# Side-chain substitutions in a minibinder against a MutT/nudix family protein

Target, a MutT/nudix family protein: MSRSQLTILTNICLIEDLENQRVVMQYRAPENNRWSGYAFPGGHVENGESFAESVIREIYEETGLTIQNPQLVGIKNWPLDTGGRYIVICYKATEFSGTLQSSEEGEVSWVQKDQIPNLNLAYDMLPLMEMMEAPDKSEFFYPRRTEDDWEKKIF

Starting minibinder, 74 residues: ERYLSRPEVEEAELFIFEMAFSAMSRMKDKAKKKKLSADVRELAKRIREKLEAGEVTEEFIDAQFAELKRLIRQ

Folding the sequences together gives this model.
């Protein structure tokens, strides 16, 4: 039996302007999207890219910013029912250049970091953000789904 | 009409759970929170049954997100 797993590889990036205590967020309006609200920008890893190249490319495409030295801060992941795994490679970047520009994927804006809990967040982002900013945590994991399994684990 | 692959359906189901978790974390009323949890489990069961039958379309998934938004508002 092969030990290979099919994977879906994606990324997100928490882009923080430390001087002004603000973070880039993308907003998706409810009338035009399945899921809606504020989220971190990111996307899929394309064939042939390193993970760092992928997140730098996605951030430029979605926000107009060129991030430097993105730091891998964790992995959000879950197993798929038939085998395989969905993986979100989570980055943080505090070095960047350029001016914020929205894209076709959604409107992007600077948000004051202390106001993030007050936003209409697209998904379970507060625990994810806590994992991403904790120096001793590196994984956000959803166990294999059953009708009764609502838990998430942070390591 | 396009039928979704199992990974596409599982991704959609995850987003449904995450939206529900986000909504429940803002709820103070324990009874409403418990009801939303039960309603979301029933929604997930319907998605799973359709997936096993190979009958999940984009239109079906869109309807489940719309239903979730309705459940959150009540």
């Amino acid at each position: 039996m092969s030990r290979s797993q099919l994977t879906i590889l994606t990324n997100i990036c928490l882009i923080e302007d430390l001087e002004n205590q603000r973070v880039v967020m993308q907003y998706r309006a409810p009338e035009n999207n399945r899921w809606s609200g504020y989220a971190f920008p990111g996307g899929h890893v394309e064939n042939g890219e390193s993970f760092a190249e992928s997140v730098i490319r996605e951030i430029y495409e979605e926000t107009g910013l060129t991030i430097q030295n993105p730091q891998l801060v964790g992995i959000k992941n879950w197993p798929l029912d038939t085998g395989g795994r969905y993986i979100v490679i989570c980055y943080k970047a505090t070095e960047f250049s350029g001016t914020l520009q929205s894209s076709e994927e959604g409107e992007v804006s600077w948000v004051q970091k202390d106001q993030i809990p007050n936003l209409n967040l697209a998904y379970d982002m507060l625990p994810l953000m806590e994992m991403m900013e904790a120096p001793d945590k590196s994984e956000f994991f959803y166990p294999r789904r059953t009708e009764d399994d609502w838990e998430k684990k942070i390591f | 009409e396009r039928y979704l692959s199992r990974p596409e359906v599982e991704e959609a189901e995850l987003f449904i759970f995450e939206m529900a978790f986000s909504a429940m974390s803002r709820m103070k009323d324990k009874a409403k929170k418990k009801k939303l949890s039960a309603d979301v489990r029933e929604l997930a069961k319907r998605i799973r049954e359709k997936l096993e039958a190979g009958e999940v379309t984009e239109e079906f998934i869109d309807a489940q997100f719309a239903e979730l938004k309705r459940l959150i508002r009540q």

All structures and outcomes here were computed, and none was confirmed by experiment.

Helix 1 of the starting binder lay across a site rich in aromatic residues, including target W78, Y86 and Y142 on strands and W35, Y123 and W150 in loops. Within this surface, binder E18 formed a salt bridge with target K76. Helix 2 also met target W150, while helix 3 gathered around target R34 on another loop. Each variant was built on and compared with the parent, meaning the best design up to that point.

## 1. M24I

M24I, in helix 1, was predicted to bind far better and became the parent. Methionine had made no consistent contact, whereas isoleucine rested against target W150, plausibly offering the indole ring a less flexible hydrophobic partner. The binder also shifted: its E11 reached target I8 and its L14 backbone hydrogen-bonded to target W78, while its R6 left target T82. The gain may therefore have extended beyond position 24.

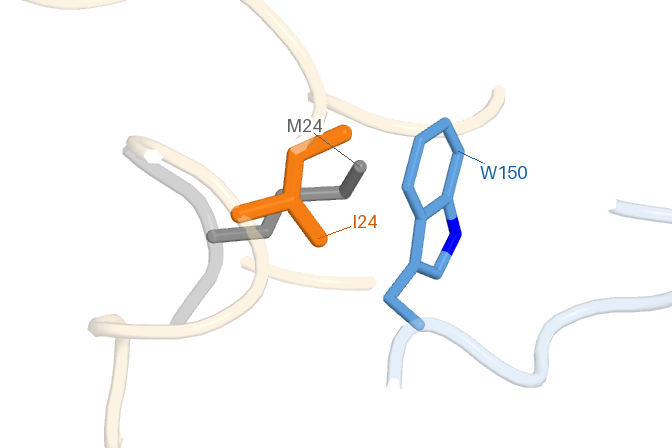
M24I beside target W150, with the earlier binder overlaid on the new pose, the old side chain gray, the new one orange and the target residue blue. The close-ups each come from a single predicted structure, whose polar contacts are dashed; only those that persist from model to model count as bonds in the text.

## 2. E11F and F65E

With E11F in helix 1 and F65E in helix 3, predicted affinity was far lower. In the parent, binder E11 had touched target I8, and binder F65 had lain against target R34. The variant could not be placed reliably, so its contacts were unknown and neither substitution could be singled out.

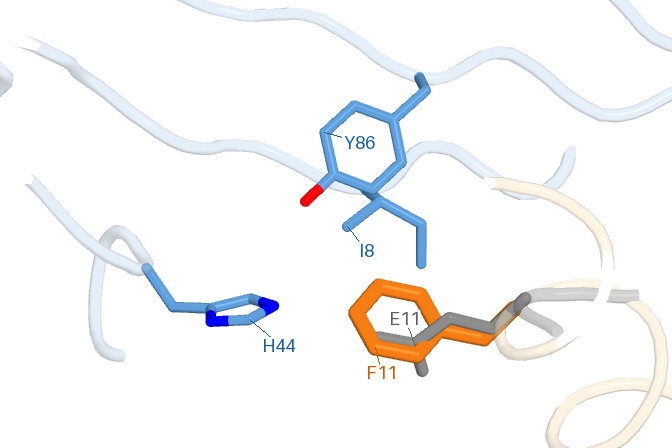
E11F overlaid on the parent's pose, near target I8, H44 and Y86.

## 3. F17L and E18I

The helix 1 pair F17L and E18I was expected to reduce affinity sharply. Binder F17 had contacted target W78, R145 and W150, while E18 had paired with target K76 amid aromatic rings. No dependable pose emerged. Isoleucine cannot form a salt bridge, which suggested a cause, although this pair did not isolate it.

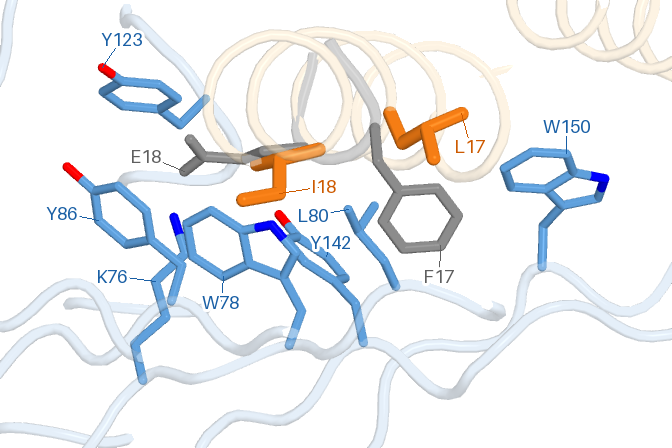
F17L and E18I on the parent's pose, with target residues including K76, W78, Y142 and W150.

## 4. E18H and F21L

Combining E18H with F21L was predicted to impair binding severely, and the binder's placement became uncertain. Histidine, usually neutral, would be a poor replacement for glutamate opposite target K76. Leucine would offer less surface than binder F21, which had reached from helix 1 to target Y142, P143, W150, E151 and K152. Either loss could have mattered.

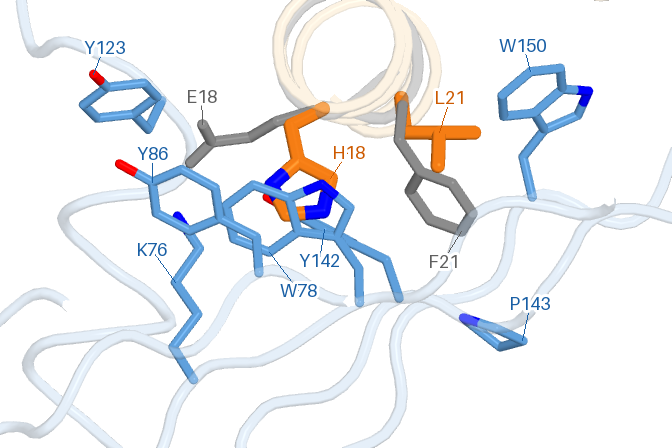
E18H and F21L on the parent's pose, with target residues including K76, Y123, Y142 and W150.

## 5. P7L

P7L, early in helix 1, was predicted to bind worse. Proline had only grazed target L6, whereas leucine packed against target L6 and I8. However, the binder moved, regaining its R6 contact with target T82 but losing the hydrogen bond from its L14 backbone to target W78. Better local packing apparently did not repay the rearrangement along the helix.

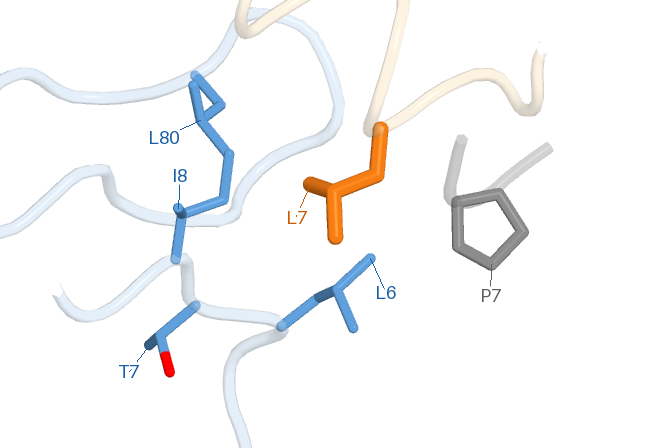
P7L beside target L6, T7, I8 and L80.

## 6. F21V

For F21V, predicted affinity was much lower. Valine still touched target Y142 and W150 but no longer reached P143, E151 or K152. The pose shifted too, breaking the hydrogen bond between the binder's L14 backbone and target W78. A short, branched side chain probably could not fill the space occupied by the ring.

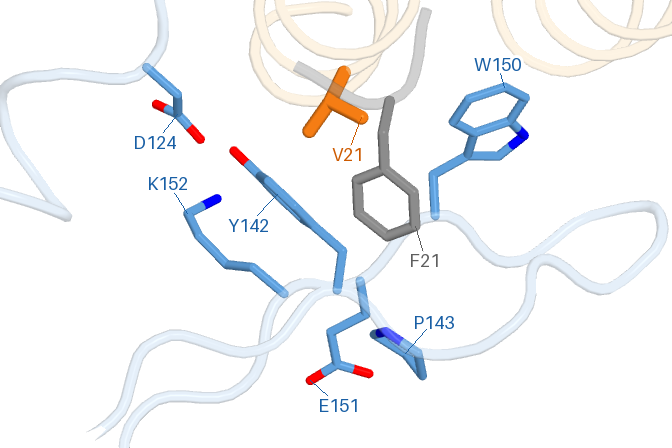
F21V among target D124, Y142, P143, W150, E151 and K152.

## 7. F65D

F65D was expected to reduce affinity greatly. The phenylalanine on binder helix 3 had packed against target R34, which aspartate scarcely reached. An acid opposite arginine can look attractive, but arginine also presents a flat face and an aliphatic stem that suit an aromatic ring. Binder E58 and D62 already supplied negative charge, so packing was probably more useful here.

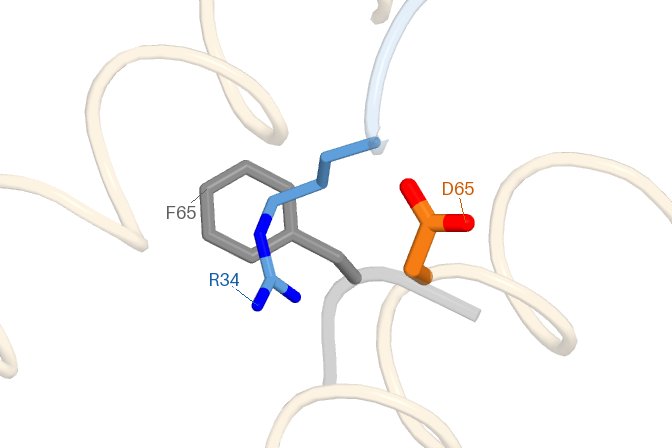
F65D next to target R34.

## 8. A20L and F21V

Together, A20L and F21V were predicted to bind far worse. Binder A20 had only brushed target W150, beside the extensive contacts of F21, and the variant had no trustworthy pose. F21V had been damaging alone, and enlarging its helix 1 neighbour did not rescue it.

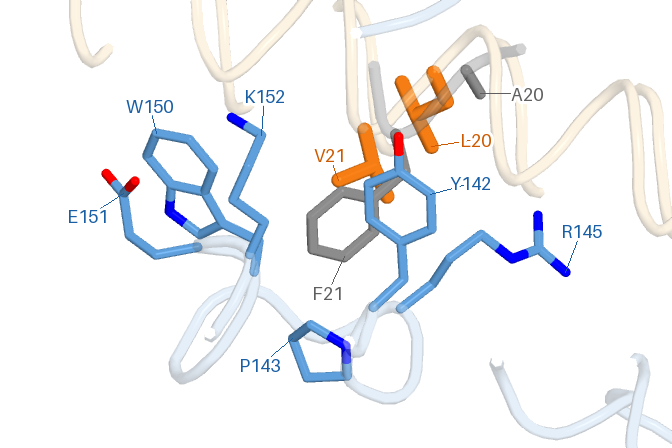
A20L and F21V with target Y142, P143, R145, W150, E151 and K152.

## 9. F21L

On its own, F21L was predicted to impair binding heavily. Like valine, leucine kept target Y142 and W150 but lost P143, E151 and K152. Nearby, binder S25 lost its hydrogen bond to target K152, and binder R26 its salt bridge with target D124. Hydrophobicity alone thus seemed insufficient at position 21, where the ring's reach and flat shape probably mattered.

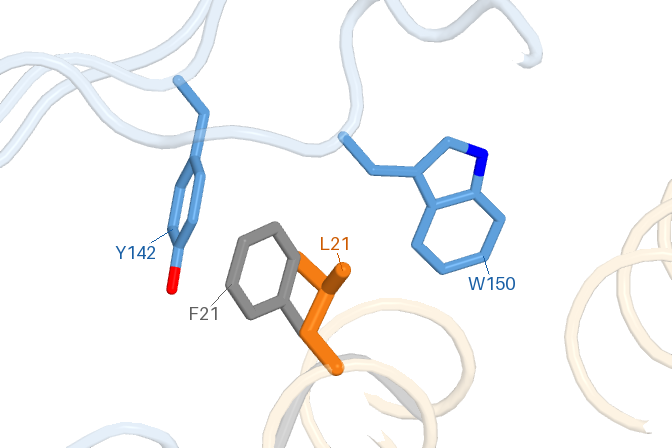
F21L near target Y142 and W150, with the parent overlaid on the new pose.

## 10. E11Y and A20I

Predicted affinity fell steeply with E11Y and A20I. Both added bulk to helix 1, where binder E11 had met target I8 and A20 had lain at the edge of target W150. Crowding was conceivable, but without a reliable pose the contacts could not explain the result.

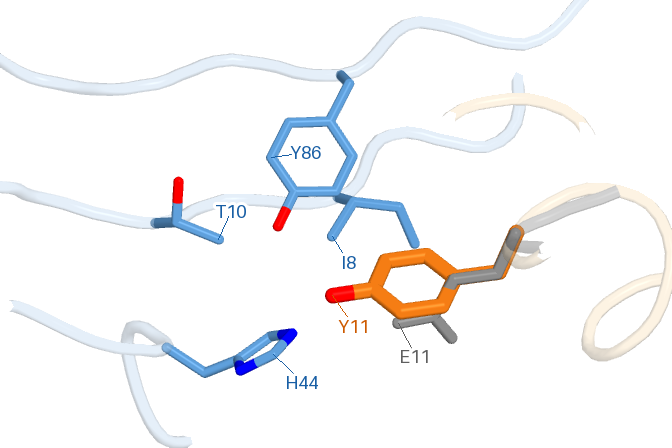
E11Y on the parent's pose, near target I8, T10, H44 and Y86.

## 11. F17Y and I24F

F17Y with I24F left predicted affinity about the same, and the parent was retained. Binder Y17 kept target R145 and W150 but lost W78, while F24 contacted target W150 as isoleucine had. Both positions appeared to tolerate another large side chain, although opposing effects might have cancelled.

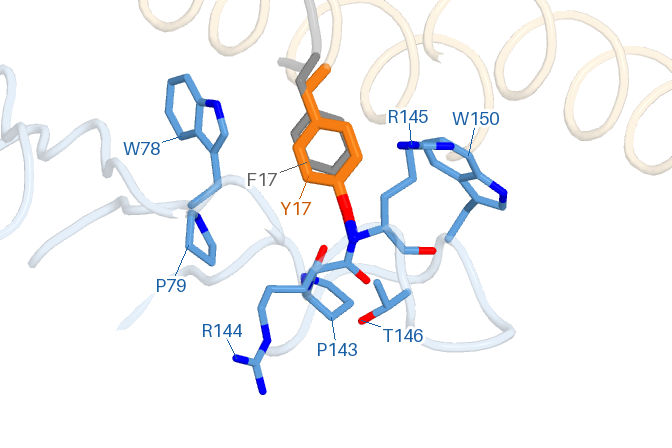
F17Y among target residues including W78, R145 and W150.

## 12. E18L and S37M

The variant carrying E18L and S37M was predicted to bind much worse and could not be positioned with confidence. Leucine removed the charge facing target K76. Methionine lengthened a small helix 2 residue that had hydrogen-bonded to target D148 and W150. Lost charge pairing, added bulk or both could have been responsible.

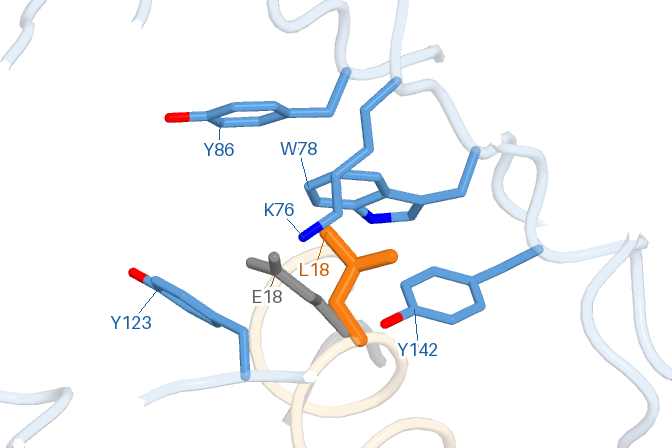
E18L on the parent's pose, with target K76, W78, Y86, Y123 and Y142.

## 13. F15R and S37A

F15R with S37A was expected to enhance affinity greatly, and both joined M24I in the new parent. On helix 1, arginine preserved phenylalanine's packing against target Y86 and added hydrogen bonds to Y86 and Y123. Its long stem and polar tip plausibly suited tyrosines, which offer both a ring and a hydroxyl.

On helix 2, alanine gave up serine's hydrogen bonds but stayed against target W150. Elsewhere, binder M19 gained contact with target W35, and binder I61 with target R34. Neither substitution was tested alone, so the credit belonged to the pair.

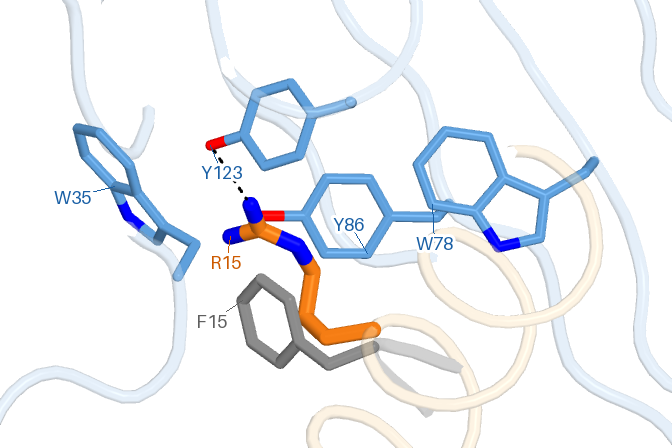
F15R with target W35, W78, Y86 and Y123.

## 14. I61E

I61E made predicted affinity far lower. The isoleucine on helix 3 had leaned on target R34, and the variant yielded no credible pose. As with F65D, a likely cost was replacing nonpolar packing with another acid close to binder E58 and D62.

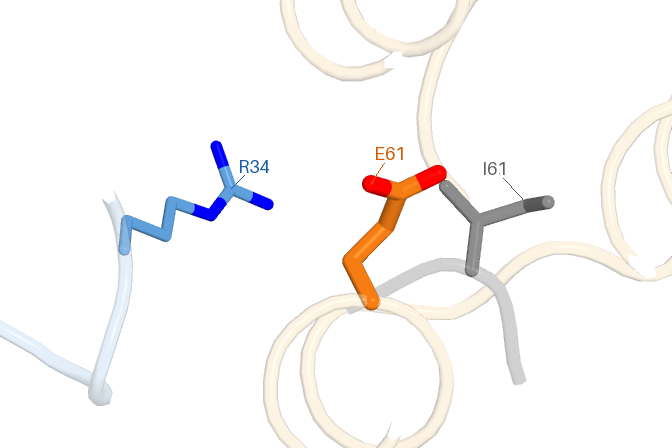
I61E beside target R34.

## 15. R41H and E58Q

R41H in helix 2 and E58Q in helix 3 were together predicted to impair binding severely. Binder R41 had made no persistent contact in the parent, whereas E58 had formed a salt bridge with target R34. Neutralizing E58 was the more obvious suspect, but the paired change and an uncertain pose left the cause open.

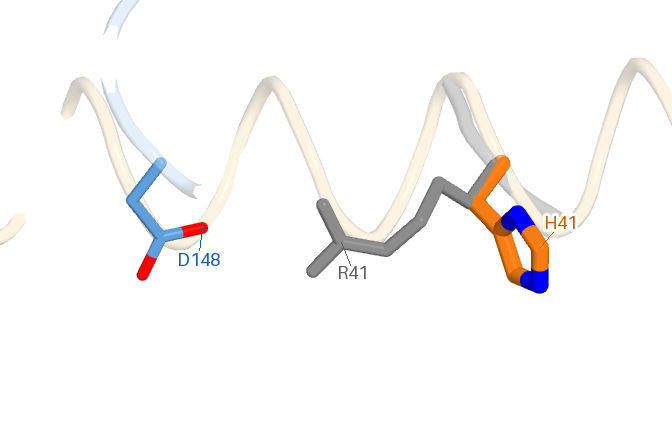
R41H on the parent's pose, near target D148.

## 16. F17L

F17L alone was predicted to bind about as well as the parent and was not carried forward. Leucine retained target W78 and W150 while losing L80 and R145, so a ring seemed dispensable here. This pointed toward E18I as the damaging substitution in variant 3, although the parents differed.

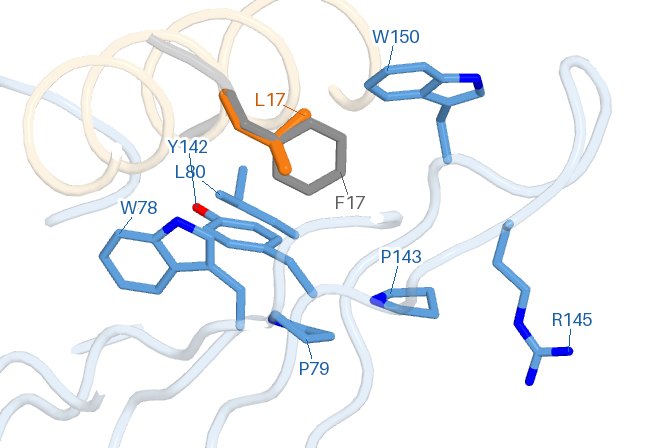
F17L among target residues including W78, L80, R145 and W150.

## 17. R48L

R48L, in helix 2, was expected to reduce affinity by a wide margin. Leucine still packed against target T82 but could not reproduce arginine's hydrogen bond to it. Helix 1 contacts also changed, with binder E11 leaving target I8 and binder E13 leaving target L80. The polar link may have helped seat this end of the interface.

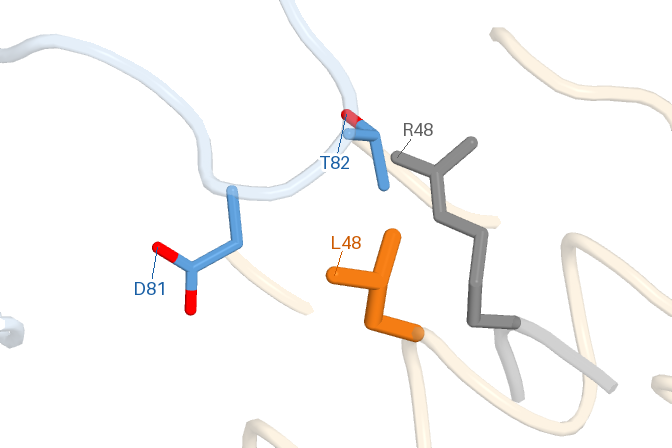
R48L beside target D81 and T82.

## The best design and what the target favors

Variant 13, carrying F15R, M24I and S37A, ranked best overall and was predicted to bind far better than the start.

Its sequence: ERYLSRPEVEEAELRIFEMAFSAISRMKDKAKKKKLAADVRELAKRIREKLEAGEVTEEFIDAQFAELKRLIRQ

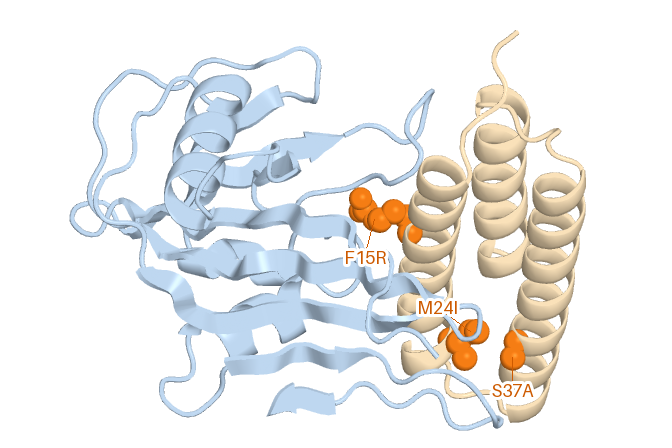
The whole final complex, with the target pale blue, the binder pale orange and the side chains that differ from the start as orange spheres.

The predictions favor a helix 1 that combines hydrophobic packing with well-placed polar groups. Binder position 21 calls for phenylalanine against target Y142 and W150, whereas position 17 accepts leucine too. Position 24 benefits from a hydrophobic side chain that reaches target W150. Binder L14, never varied, lies along the target strands around L80 and Y86. Evidence from paired substitutions supports glutamate at 18 opposite target K76, and arginine at 15 beside target Y86 and Y123 together with a small alanine at 37.

On helix 2, the predictions favor arginine at 48, hydrogen-bonded to target T82. On helix 3, they favor surrounding target R34 with both charge, from binder E58 and D62, and nonpolar surface, from I61 and F65.

They disfavor smaller aliphatic residues at binder position 21, acids at 61 or 65, and leucine at 7 or 48. Less certainly, since these changes came only in pairs, they argue against removing the charge at 18 or 58, placing aromatics at 11, or adding bulk at 20 or 37.